Engineer: We are designing a nanobody against a DUF551 domain-containing protein from Peptoclostridium. What are the two starting sequences?

Analyst: Both chains are numbered sequentially from their first residue, not by an antibody scheme.
Target: MKTWEMIKAFSENPNLVFINKRLEEDEPSLRLKFMEGILVWTKDGKHPYDSEFTISKRVLNDEWIPEEE
Starting nanobody: QVQLVESGGGSVQAGGSLRLSCAASGQTLSTWTLGWFRQAPGKEREGVAALRPLLGKTYYADSVKGRFTVSLDNAKNTVYLQMNSLKPEDTALYYCAASSSFRGPTLDAESYDYWGQGTQVTVSA

Folding the sequences together gives this model.
């Protein structure tokens, strides 16, 4: 789904976890989820990874895959 | 908070059909995991069917594959279980369940946080 659809889905269900399709090959464990009310990147589902999620022009055109675990 | 109410249960002869409904209130379920469970007298509760509408995925117990179909009507916020070719072994109390999580097996009752009160299905030989 597109970035705007992903954000809409989060507004309906903040427990969702997403994979960024562009980043998946280089960062196969990287996930986007809410932690303590903030959207963060994580590799282990428990701790924030390195950088905050930010909306850039590139991210606006990204595709996202909901994760089942 | 989500409230789930099942309906559509009843008595039917073997080979017949029933459609169960599960009306949800308090939350839109299109981004949730939705499931149907059943419990026969003297048996443990077992998963029958599940749906993750956001993924377009359905899941079925082997015992009901090809006979049962799970679906969601988004406009009515209602989950359906269409049961065809019913057998006496399908006799049970049927429960609707929901979870906001996509973690865990979809046919495992522990994956679900919200439950309906159940509707009885009785299939006569």
């Amino acid at each position: 789904m597109k970035t705007w659809e992903m954000i809409k889905a989060f507004s309906e269900n903040p427990n969702l976890v997403f994979i960024n399709k562009r980043l998946e090959e280089d960062e196969p464990s990287l996930r986007l989820k809410f932690m303590e009310g903030i959207l963060v990147w994580t590799k282990d589902g428990k701790h924030p990874y390195d950088s905050e999620f930010t909306i850039s022009k590139r991210v606006l055109n990204d595709e996202w895959i909901p994760e089942e675990e | 908070q989500v409230q789930l109410v099942e309906s559509g249960g009843g008595s039917v002869q073997a080979g017949g059909s029933l459609r169960l409904s599960c009306a949800a209130s308090g939350q839109t379920l299109s981004t949730w995991t939705l499931g149907w469970f059943r419990q026969a007298p003297g048996k443990e509760r077992e998963g029958v069917a599940a749906l993750r509408p956001l993924l377009g995925k359905t899941y079925y117990a082997d015992s009901v594959k090809g006979r049962f179909t799970v679906s969601l009507d988004n406009a009515k916020n209602t989950v359906y279980l269409q049961m065809n070719s019913l057998k006496p072994e399908d006799t049970a109390l049927y429960y609707c369940a929901a979870s906001s999580s996509f973690r865990g097996p979809t046919l495992d009752a522990e994956s679900y946080d919200y439950w309906g009160q159940g509707t009885q299905v009785t299939v006569s030989a």

Engineer: How does the starting design sit on the target?

Analyst: The model gives no placement worth trusting, so no contact can be read for any binder residue yet. Everything here is computed: the structures are predictions, and each verdict comes from a structure model's interface score rather than a laboratory measurement. Whether any of these designs really binds is unknown.

Engineer: Trial 1 puts isoleucine in place of Leu54 and alanine in place of Leu55, both in the binder's CDR2, with no readable contacts beforehand. Is this variant predicted to be better, worse, or the same as the working design for binding the target?

Analyst: Worse, by prediction, so the working design stays as it is. The variant has no reliable placement either, so contacts can't explain the drop. Alanine does give up much of leucine's greasy surface, but the two swaps came together and neither can be blamed alone.

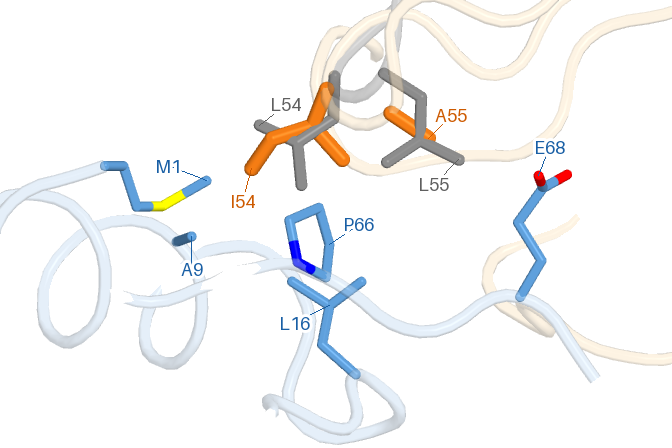
Isoleucine at binder position 54 and alanine at 55 (new side chains orange, old ones gray), with target residues Met1, Ala9, Leu16, Pro66 and Glu68 in blue. Dashes in these pictures mark polar contacts in a single prediction; the discussion ignores those that don't recur across predictions.

Engineer: Trial 2 is a single swap in CDR3, leucine in place of Phe102. The old residue again has no readable contacts. Is it true that this would leave predicted binding unaffected?

Analyst: No, predicted binding drops, and Phe102 stays. Leucine is smaller and not aromatic, but with no dependable placement before or after, the cause remains open.

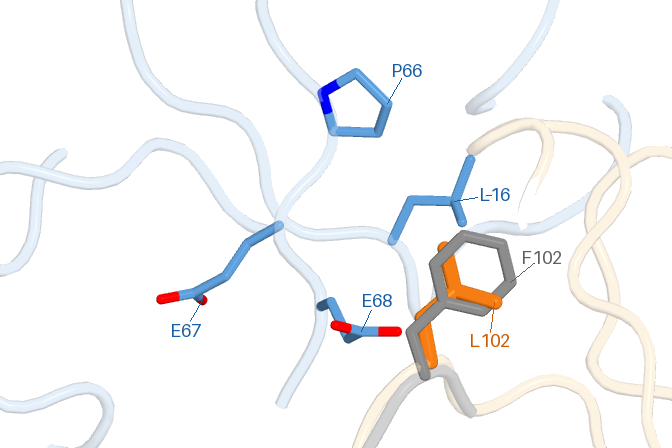
Leucine in place of binder Phe102, with target residues Leu16, Pro66, Glu67 and Glu68.

Engineer: Trial 3 makes three swaps: lysine in place of Arg52 in CDR2, and glutamate in place of Asp108 and alanine in place of Ser111 in CDR3. None has a readable contact. Rank the variant against the working design: which is predicted to bind more strongly?

Analyst: The working design, so none of the three is carried forward. Two of the swaps keep their charge and the third removes a small polar group. There is still no trustworthy interface, so the contacts don't say which one matters.

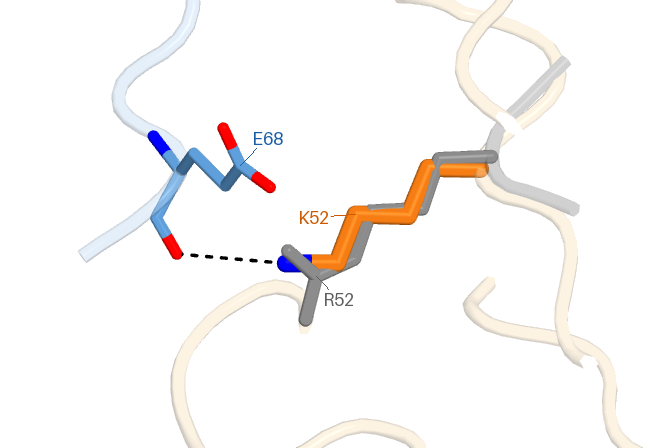
Lysine in place of binder Arg52, with target residue Glu68.

Engineer: Trial 4 places arginine at Ser30, in CDR1. The serine has no readable contact. Should I prioritize this swap when choosing which binders to make?

Analyst: On the predictions, yes: binding is expected to rise, and Arg30 joins the working design. An interface can now be read. Arg30 forms a salt bridge with the target's Glu12, though it also sits near Lys8, which carries the same charge. The likely reason is the new pairing of opposite charges, and because this swap came alone, the gain belongs to it.

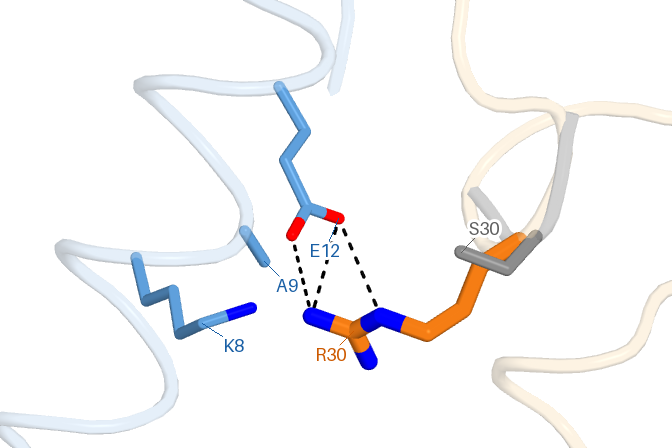
Arginine in place of binder Ser30, with target residues Lys8, Ala9 and Glu12.

Engineer: Trial 5 returns to CDR2, with tyrosine in place of Leu55. In the working design, that leucine rests against the target's Pro66 and Glu68. Does the variant represent an improvement in predicted binding?

Analyst: No, a predicted regression, and Leu55 stays. The variant loses its dependable placement, so no new contacts can be read. Tyrosine is much bulkier than leucine, and a poor fit in this spot is a reasonable inference.

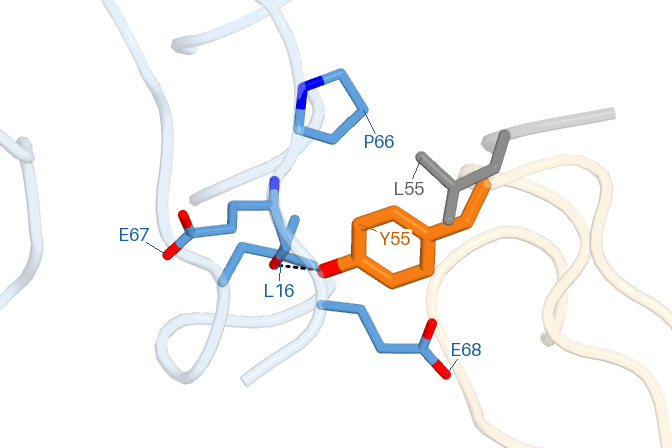
Tyrosine in place of binder Leu55, with target residues Leu16, Pro66, Glu67 and Glu68.

Engineer: Trial 6 combines threonine in place of Leu55 in CDR2 with leucine in place of Phe102 and lysine in place of Gly104 in CDR3. Leu55 lies on the target's Pro66 and Glu68. Phe102 covers Leu16 and shares a backbone-to-backbone hydrogen bond with Glu69, which Gly104 only grazes. Is the variant predicted to be better, worse, or the same?

Analyst: Better, by prediction, and all three are carried forward. Thr55 keeps both of leucine's contacts and adds a hydrogen bond to the target's Glu68, while Lys104 now lies against Glu69. Leu102, however, has no steady contact here. Polar and positive groups facing acidic residues probably help, but the gain belongs to the set. Leucine at 102 lost when tried alone in the starting design, so its effect may depend on context.

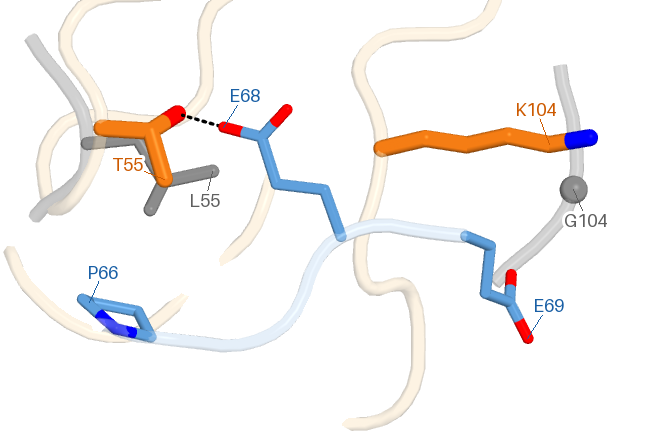
Threonine in place of binder Leu55 and lysine in place of Gly104, with target residues Pro66, Glu68 and Glu69.

Engineer: Trial 7 puts aspartate in place of Arg30 and valine in place of Thr31 in CDR1, plus isoleucine in place of Ser101 in CDR3. Arg30 has its salt bridge to the target's Glu12. Thr31 touches Ala9, Glu12 and Leu16, and its backbone hydrogen-bonds to Asn13. Ser101 has only a glancing contact with Asn15. Is it true that predicted binding would be unaffected?

Analyst: No, it is predicted to drop by a large margin, and the working design stands. No reliable interface survives. Aspartate puts a negative charge where a positive one had faced Glu12, a plausible contributor, though the three swaps can't be separated.

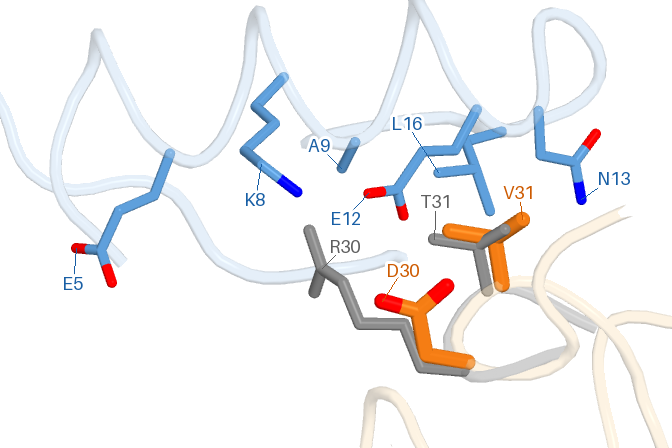
Aspartate in place of binder Arg30 and valine in place of Thr31, laid onto the earlier design's pose, with target residues Glu5, Lys8, Ala9, Glu12, Asn13 and Leu16.

Engineer: Trial 8 stays in CDR3: asparagine in place of Ser101, proline in place of Thr106 and arginine in place of Asp108. Ser101 just reaches the target's Asn15; the other two touch nothing steadily. Which is predicted to bind more strongly, the variant or the working design?

Analyst: The variant appears stronger, and all three swaps are carried forward. Yet none of the new residues has a steady target contact. Changes appear elsewhere: the binder's Gln27 gains a hydrogen bond to the backbone of Glu12, while Arg103 loses a salt bridge with Glu67. The contacts don't really explain the gain.

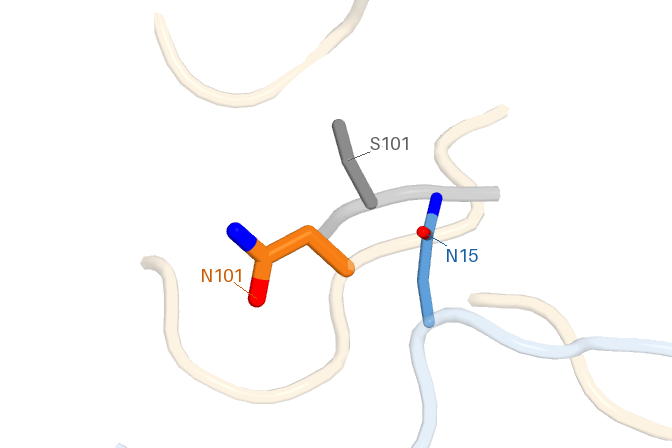
Asparagine in place of binder Ser101, with target residue Asn15.

Engineer: Trial 9 tries lysine in place of Arg30 in CDR1, with asparagine in place of Ser100 and glutamine in place of Lys104 in CDR3. Arg30 lies along the target's Glu12 as well as pairing with it. Ser100 hydrogen-bonds to Asn15, and through its backbone to Asn13. Lys104 makes slight contact with Glu69. Should I prioritize this variant?

Analyst: No, deprioritize it: predicted binding falls by a large margin, and nothing is carried forward. Even so, Lys30 keeps the salt bridge, losing only the packing against Glu12. Asn100 keeps its bonds and adds a backbone one to Asn15, and Gln104 touches Glu69 as lightly as before. These contacts don't account for so large a loss.

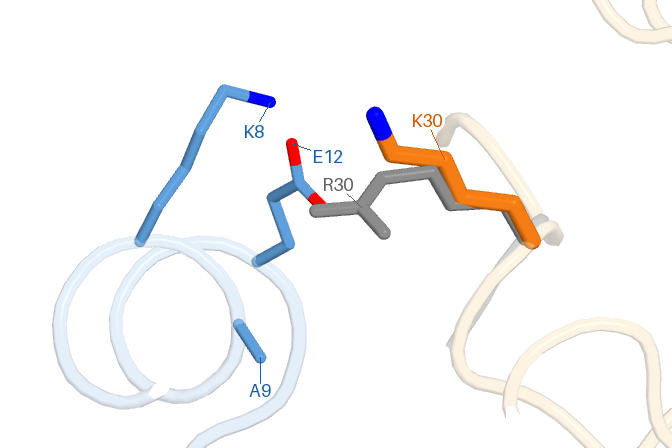
Lysine in place of binder Arg30, with target residues Lys8, Ala9 and Glu12.

Engineer: Trial 10 pairs serine in place of Arg30 in CDR1 with proline in place of Ala109 in CDR3. Arg30 still holds the target's Glu12; Ala109 has no steady contact. Is this an improvement in predicted binding?

Analyst: No, a predicted regression, so both old residues stay. Ser30 makes only marginal contact with Glu12, and Pro109 touches nothing steadily. Losing the charge pairing probably hurts, although the proline's share is unknown.

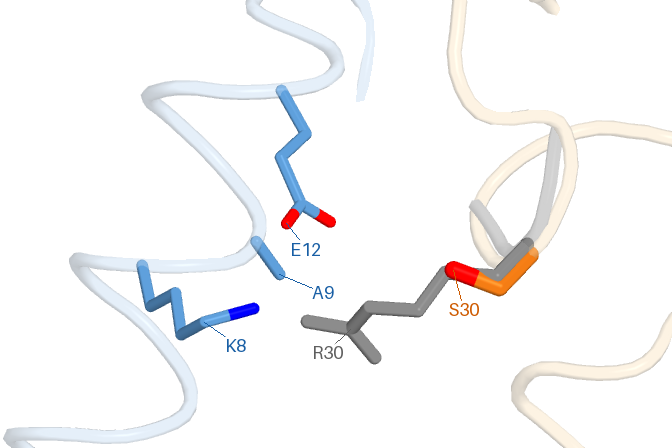
Serine in place of binder Arg30, with target residues Lys8, Ala9 and Glu12.

Engineer: Trial 11 is one swap in CDR1: glycine in place of Thr31. The threonine's side chain sits against the target's Ala9 and Glu12, and its backbone bonds to Asn13. Better, worse, or the same, by prediction?

Analyst: Much worse, by prediction, and Thr31 stays. Gly31 keeps the backbone bond to Asn13 but loses the side-chain contacts, and the binder's Thr55 loses its hydrogen bond to Glu68. With only one swap made, the loss traces to this position, probably because glycine has no side chain to fill the space.

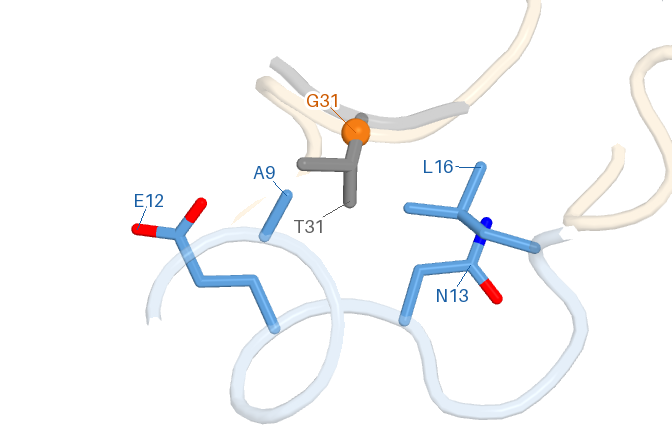
Glycine in place of binder Thr31, with target residues Ala9, Glu12, Asn13 and Leu16.

Engineer: Trial 12 puts arginine in place of Lys57 in CDR2, with asparagine in place of Ser100 and arginine in place of Pro106 in CDR3. Lys57 forms a salt bridge with the target's Glu68, Ser100 bonds to Asn13 and Asn15, and Pro106 has no steady contact. Would predicted binding be unaffected?

Analyst: No, it is predicted to drop sharply, and the working design is unchanged. Arg57 still lies against Glu68 but no longer forms the salt bridge, which Arg106 takes up instead. Asn100 gains a backbone bond to Asn15, while the binder's Arg103 loses its contacts with Asn15 and Val17. That rearrangement may matter, but no single swap can be blamed.

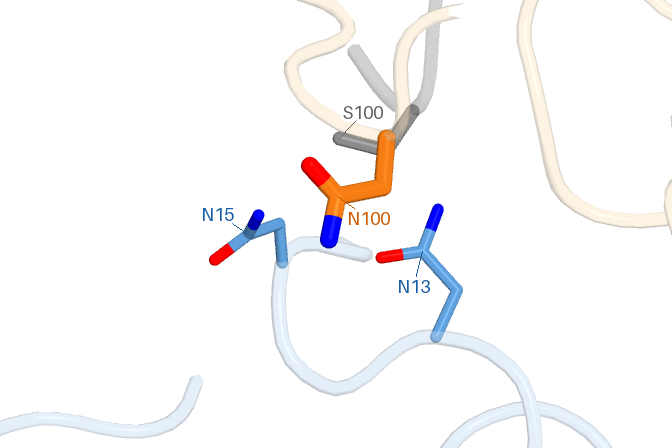
Asparagine in place of binder Ser100, with target residues Asn13 and Asn15.

Engineer: Trial 13 swaps serine in place of Thr33 in CDR1 and aspartate in place of Gly56 in CDR2. Neither old residue touches the target steadily. Which is predicted to bind more strongly?

Analyst: The variant, and both swaps join the working design. Neither new residue touches the target. Elsewhere, the binder's Arg52 gains a hydrogen bond to the backbone of Glu69, and Leu102 now rests against Glu68. Why these swaps would bring that about is unclear from the contacts.

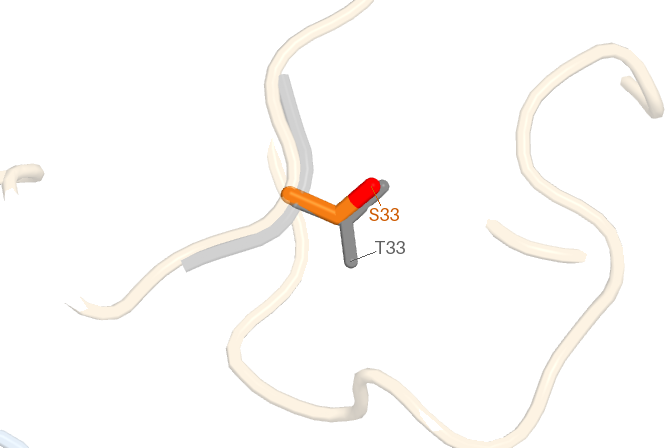
Serine in place of binder Thr33, with no target residue close enough to be drawn.

Engineer: Trial 14 puts glycine in place of both Leu102 and Lys104 in CDR3. Leu102 covers the target's Leu16 and Glu68 and shares a backbone-to-backbone bond with Glu69; Lys104 brushes Glu69. Should I prioritize it?

Analyst: No, predicted binding falls by a large margin, and both residues stay. The interface can no longer be placed with any certainty. Removing leucine's greasy side chain is a likely contributor, given how little Lys104 was touching, but the pair was changed together.

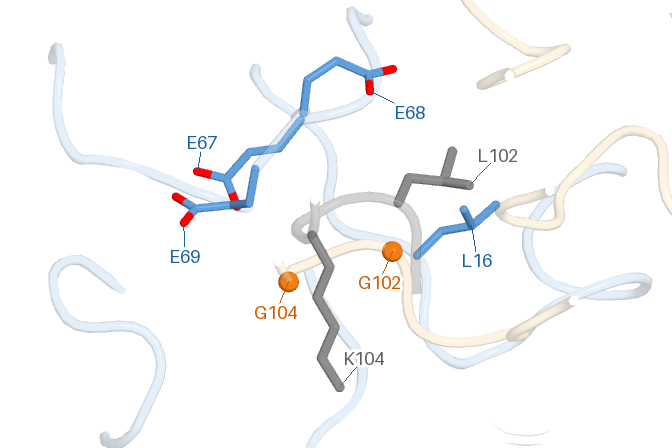
Glycine in place of binder Leu102 and Lys104, with target residues Leu16, Glu67, Glu68 and Glu69.

Engineer: Trial 15 combines serine in place of Thr31 and leucine in place of Trp32 in CDR1 with isoleucine in place of Pro105 in CDR3. Thr31 contacts the target's Ala9 and Glu12 and bonds to Asn13 through its backbone, Trp32 lies on Asn13, and Pro105 on Glu69. Is this a predicted improvement?

Analyst: No, a large predicted regression, and nothing is carried forward. Ser31 keeps the backbone bond but not the side-chain contacts, Leu32 still covers Asn13, and Ile105 has no steady contact. Serine lacks threonine's methyl group, so lost packing at 31 is one plausible cause among three.

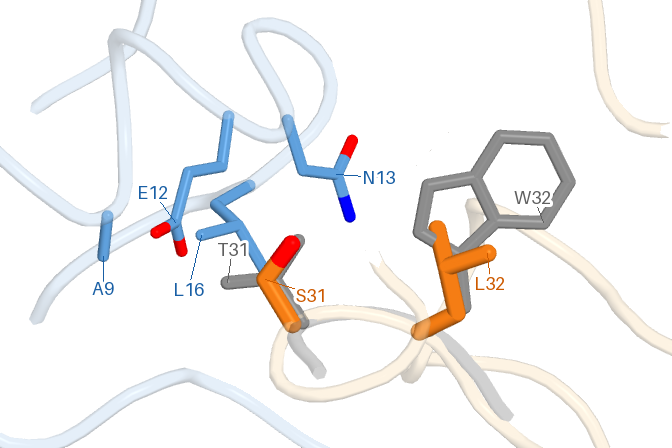
Serine in place of binder Thr31 and leucine in place of Trp32, with target residues Ala9, Glu12, Asn13 and Leu16.

Engineer: Trial 16 puts proline in place of Arg52 in CDR2, with aspartate in place of Arg103 and arginine in place of Lys104 in CDR3. Arg52 has a salt bridge to the target's Glu68 and a bond to the backbone of Glu69. Arg103 bonds to the backbone of Asn15 and covers Val17 and Glu67. Lys104 skims Glu69. Better, worse, or the same?

Analyst: Much worse, by prediction, and all three old residues stay. No dependable interface remains. Two positive charges near an acidic stretch are gone, one replaced by a negative charge, so repulsion is a fair guess, though the swaps can't be told apart.

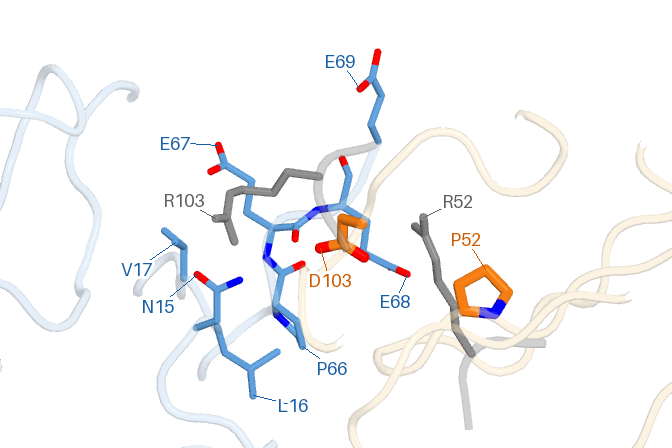
Proline in place of binder Arg52 and aspartate in place of Arg103, laid onto the earlier design's pose, with target residues Asn15, Leu16, Val17, Pro66, Glu67, Glu68 and Glu69.

Engineer: Trial 17 has serine in place of Arg30 in CDR1, leucine in place of Thr55 in CDR2 and phenylalanine in place of Leu102 in CDR3. Arg30 pairs with the target's Glu12, Thr55 bonds to Glu68 and touches Pro66, and Leu102 covers Leu16 and Glu68. Would predicted binding be unaffected?

Analyst: No, a large drop is predicted, and the working design holds. The placement is no longer reliable. Serine and leucine can't supply the charge at 30 or the hydrogen bond at 55, which probably contributes, but the three effects are mixed.

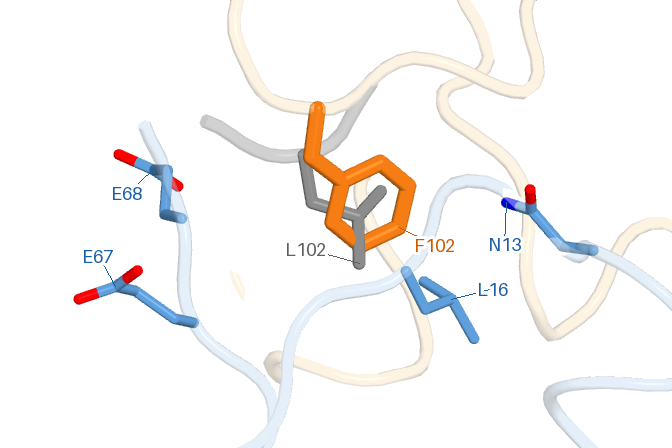
Phenylalanine in place of binder Leu102, with target residues Asn13, Leu16, Glu67 and Glu68.

Engineer: Trial 18 is a single CDR3 swap, phenylalanine in place of Arg103, which bonds to the backbone of the target's Asn15 and lies against Val17 and Glu67. Which is predicted to bind more strongly?

Analyst: The working design, by a wide margin, so Arg103 stays. Phe103 still covers Val17 and Glu67, and reaches Glu68 too, but the bond to Asn15 is gone. Phenylalanine has neither charge nor hydrogen-bonding groups in its side chain, which likely explains why the extra contact doesn't compensate.

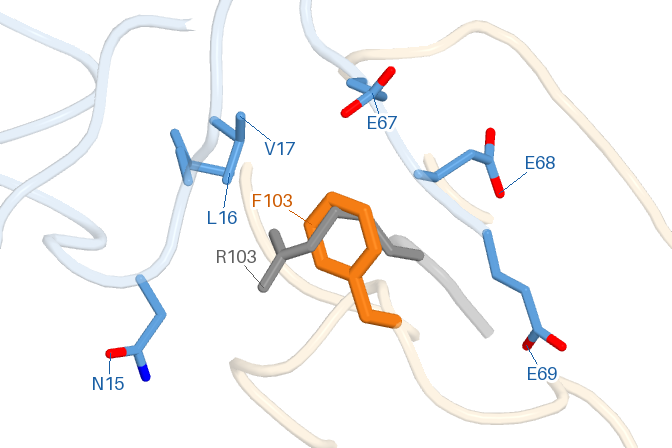
Phenylalanine in place of binder Arg103, with target residues Asn15, Leu16, Val17, Glu67, Glu68 and Glu69.

Engineer: Trial 19 puts leucine in place of Arg30 in CDR1, aspartate in place of Tyr59 in CDR2 and threonine in place of Pro106 in CDR3. Arg30 pairs with the target's Glu12, while Tyr59 and Pro106 make only slight contact with Glu68 and Glu69. Should I prioritize it?

Analyst: No, predicted binding falls by a large margin, and the three old residues stay. The interface can't be placed reliably. Leucine can't pair with Glu12, and aspartate adds a negative charge near Glu68; either could contribute.

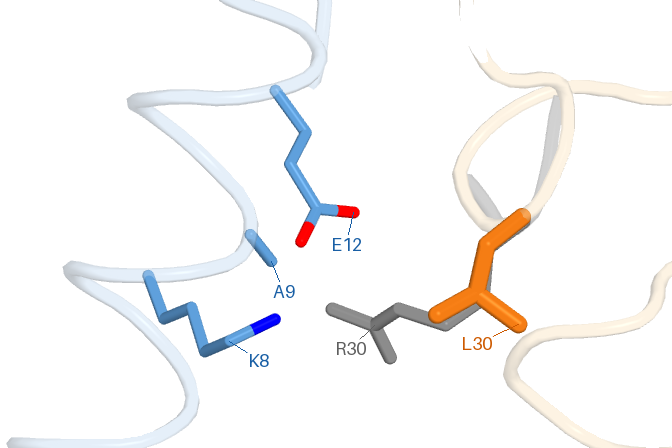
Leucine in place of binder Arg30, laid onto the earlier design's pose, with target residues Lys8, Ala9 and Glu12.

Engineer: Which design finishes best?

Analyst: The one set in trial 13, predicted to be far better than the start, with an interface the model places confidently.
Final nanobody: QVQLVESGGGSVQAGGSLRLSCAASGQTLRTWSLGWFRQAPGKEREGVAALRPLTDKTYYADSVKGRFTVSLDNAKNTVYLQMNSLKPEDTALYYCAASSNLRKPPLRAESYDYWGQGTQVTVSA

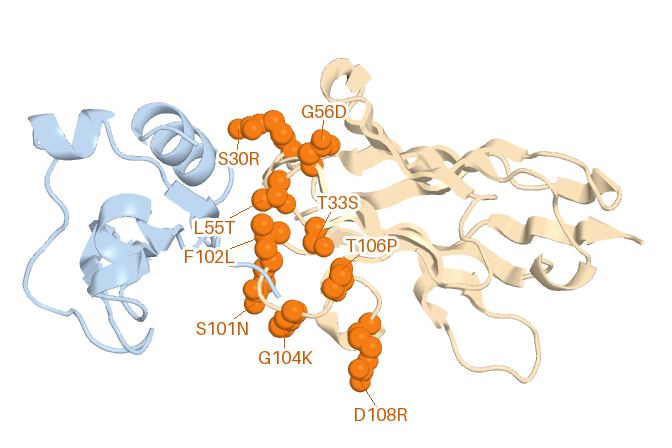
The whole final complex, target pale blue and binder pale orange, with the side chains that differ from the start shown as orange spheres.

Engineer: So what does this target want from a binder?

Analyst: The predictions favor positive side chains facing its acidic residues. Arg30 toward Glu12 is the clearest case: it gained alone, and every later replacement lost, though always alongside other swaps. Even lysine, which kept the salt bridge, sat in a losing set. Arg52 and Lys57 meet Glu68, and their replacements also lost only in company. Arg103 is better isolated: phenylalanine there lost on its own.

Between those charges, the predictions favor modest side chains that fit. Thr31 needs its side chain, since glycine alone lost heavily. At 55, tyrosine alone lost, while threonine arrived in a winning set. Leu54 covers Met1, Ala9, Leu16 and Pro66, so a greasy residue suits it, though its one swap predates any readable interface. Leu102 covers Leu16 and Glu68 in the final design, but its value seems to depend on context. Ser100 bonds to Asn13 and Asn15, and asparagine there appeared only in losing sets.

What to avoid, then, is removing positive charge at 30 or 103, stripping the side chain at 31, or crowding 55. Acidic swaps at 30, 59 and 103 all sat in losing sets, yet Asp56, which touches nothing, came in with a winning one. Finally, residues away from the interface still count: the sets at 101, 106 and 108, and at 33 and 56, were predicted to help for reasons the contacts don't reveal.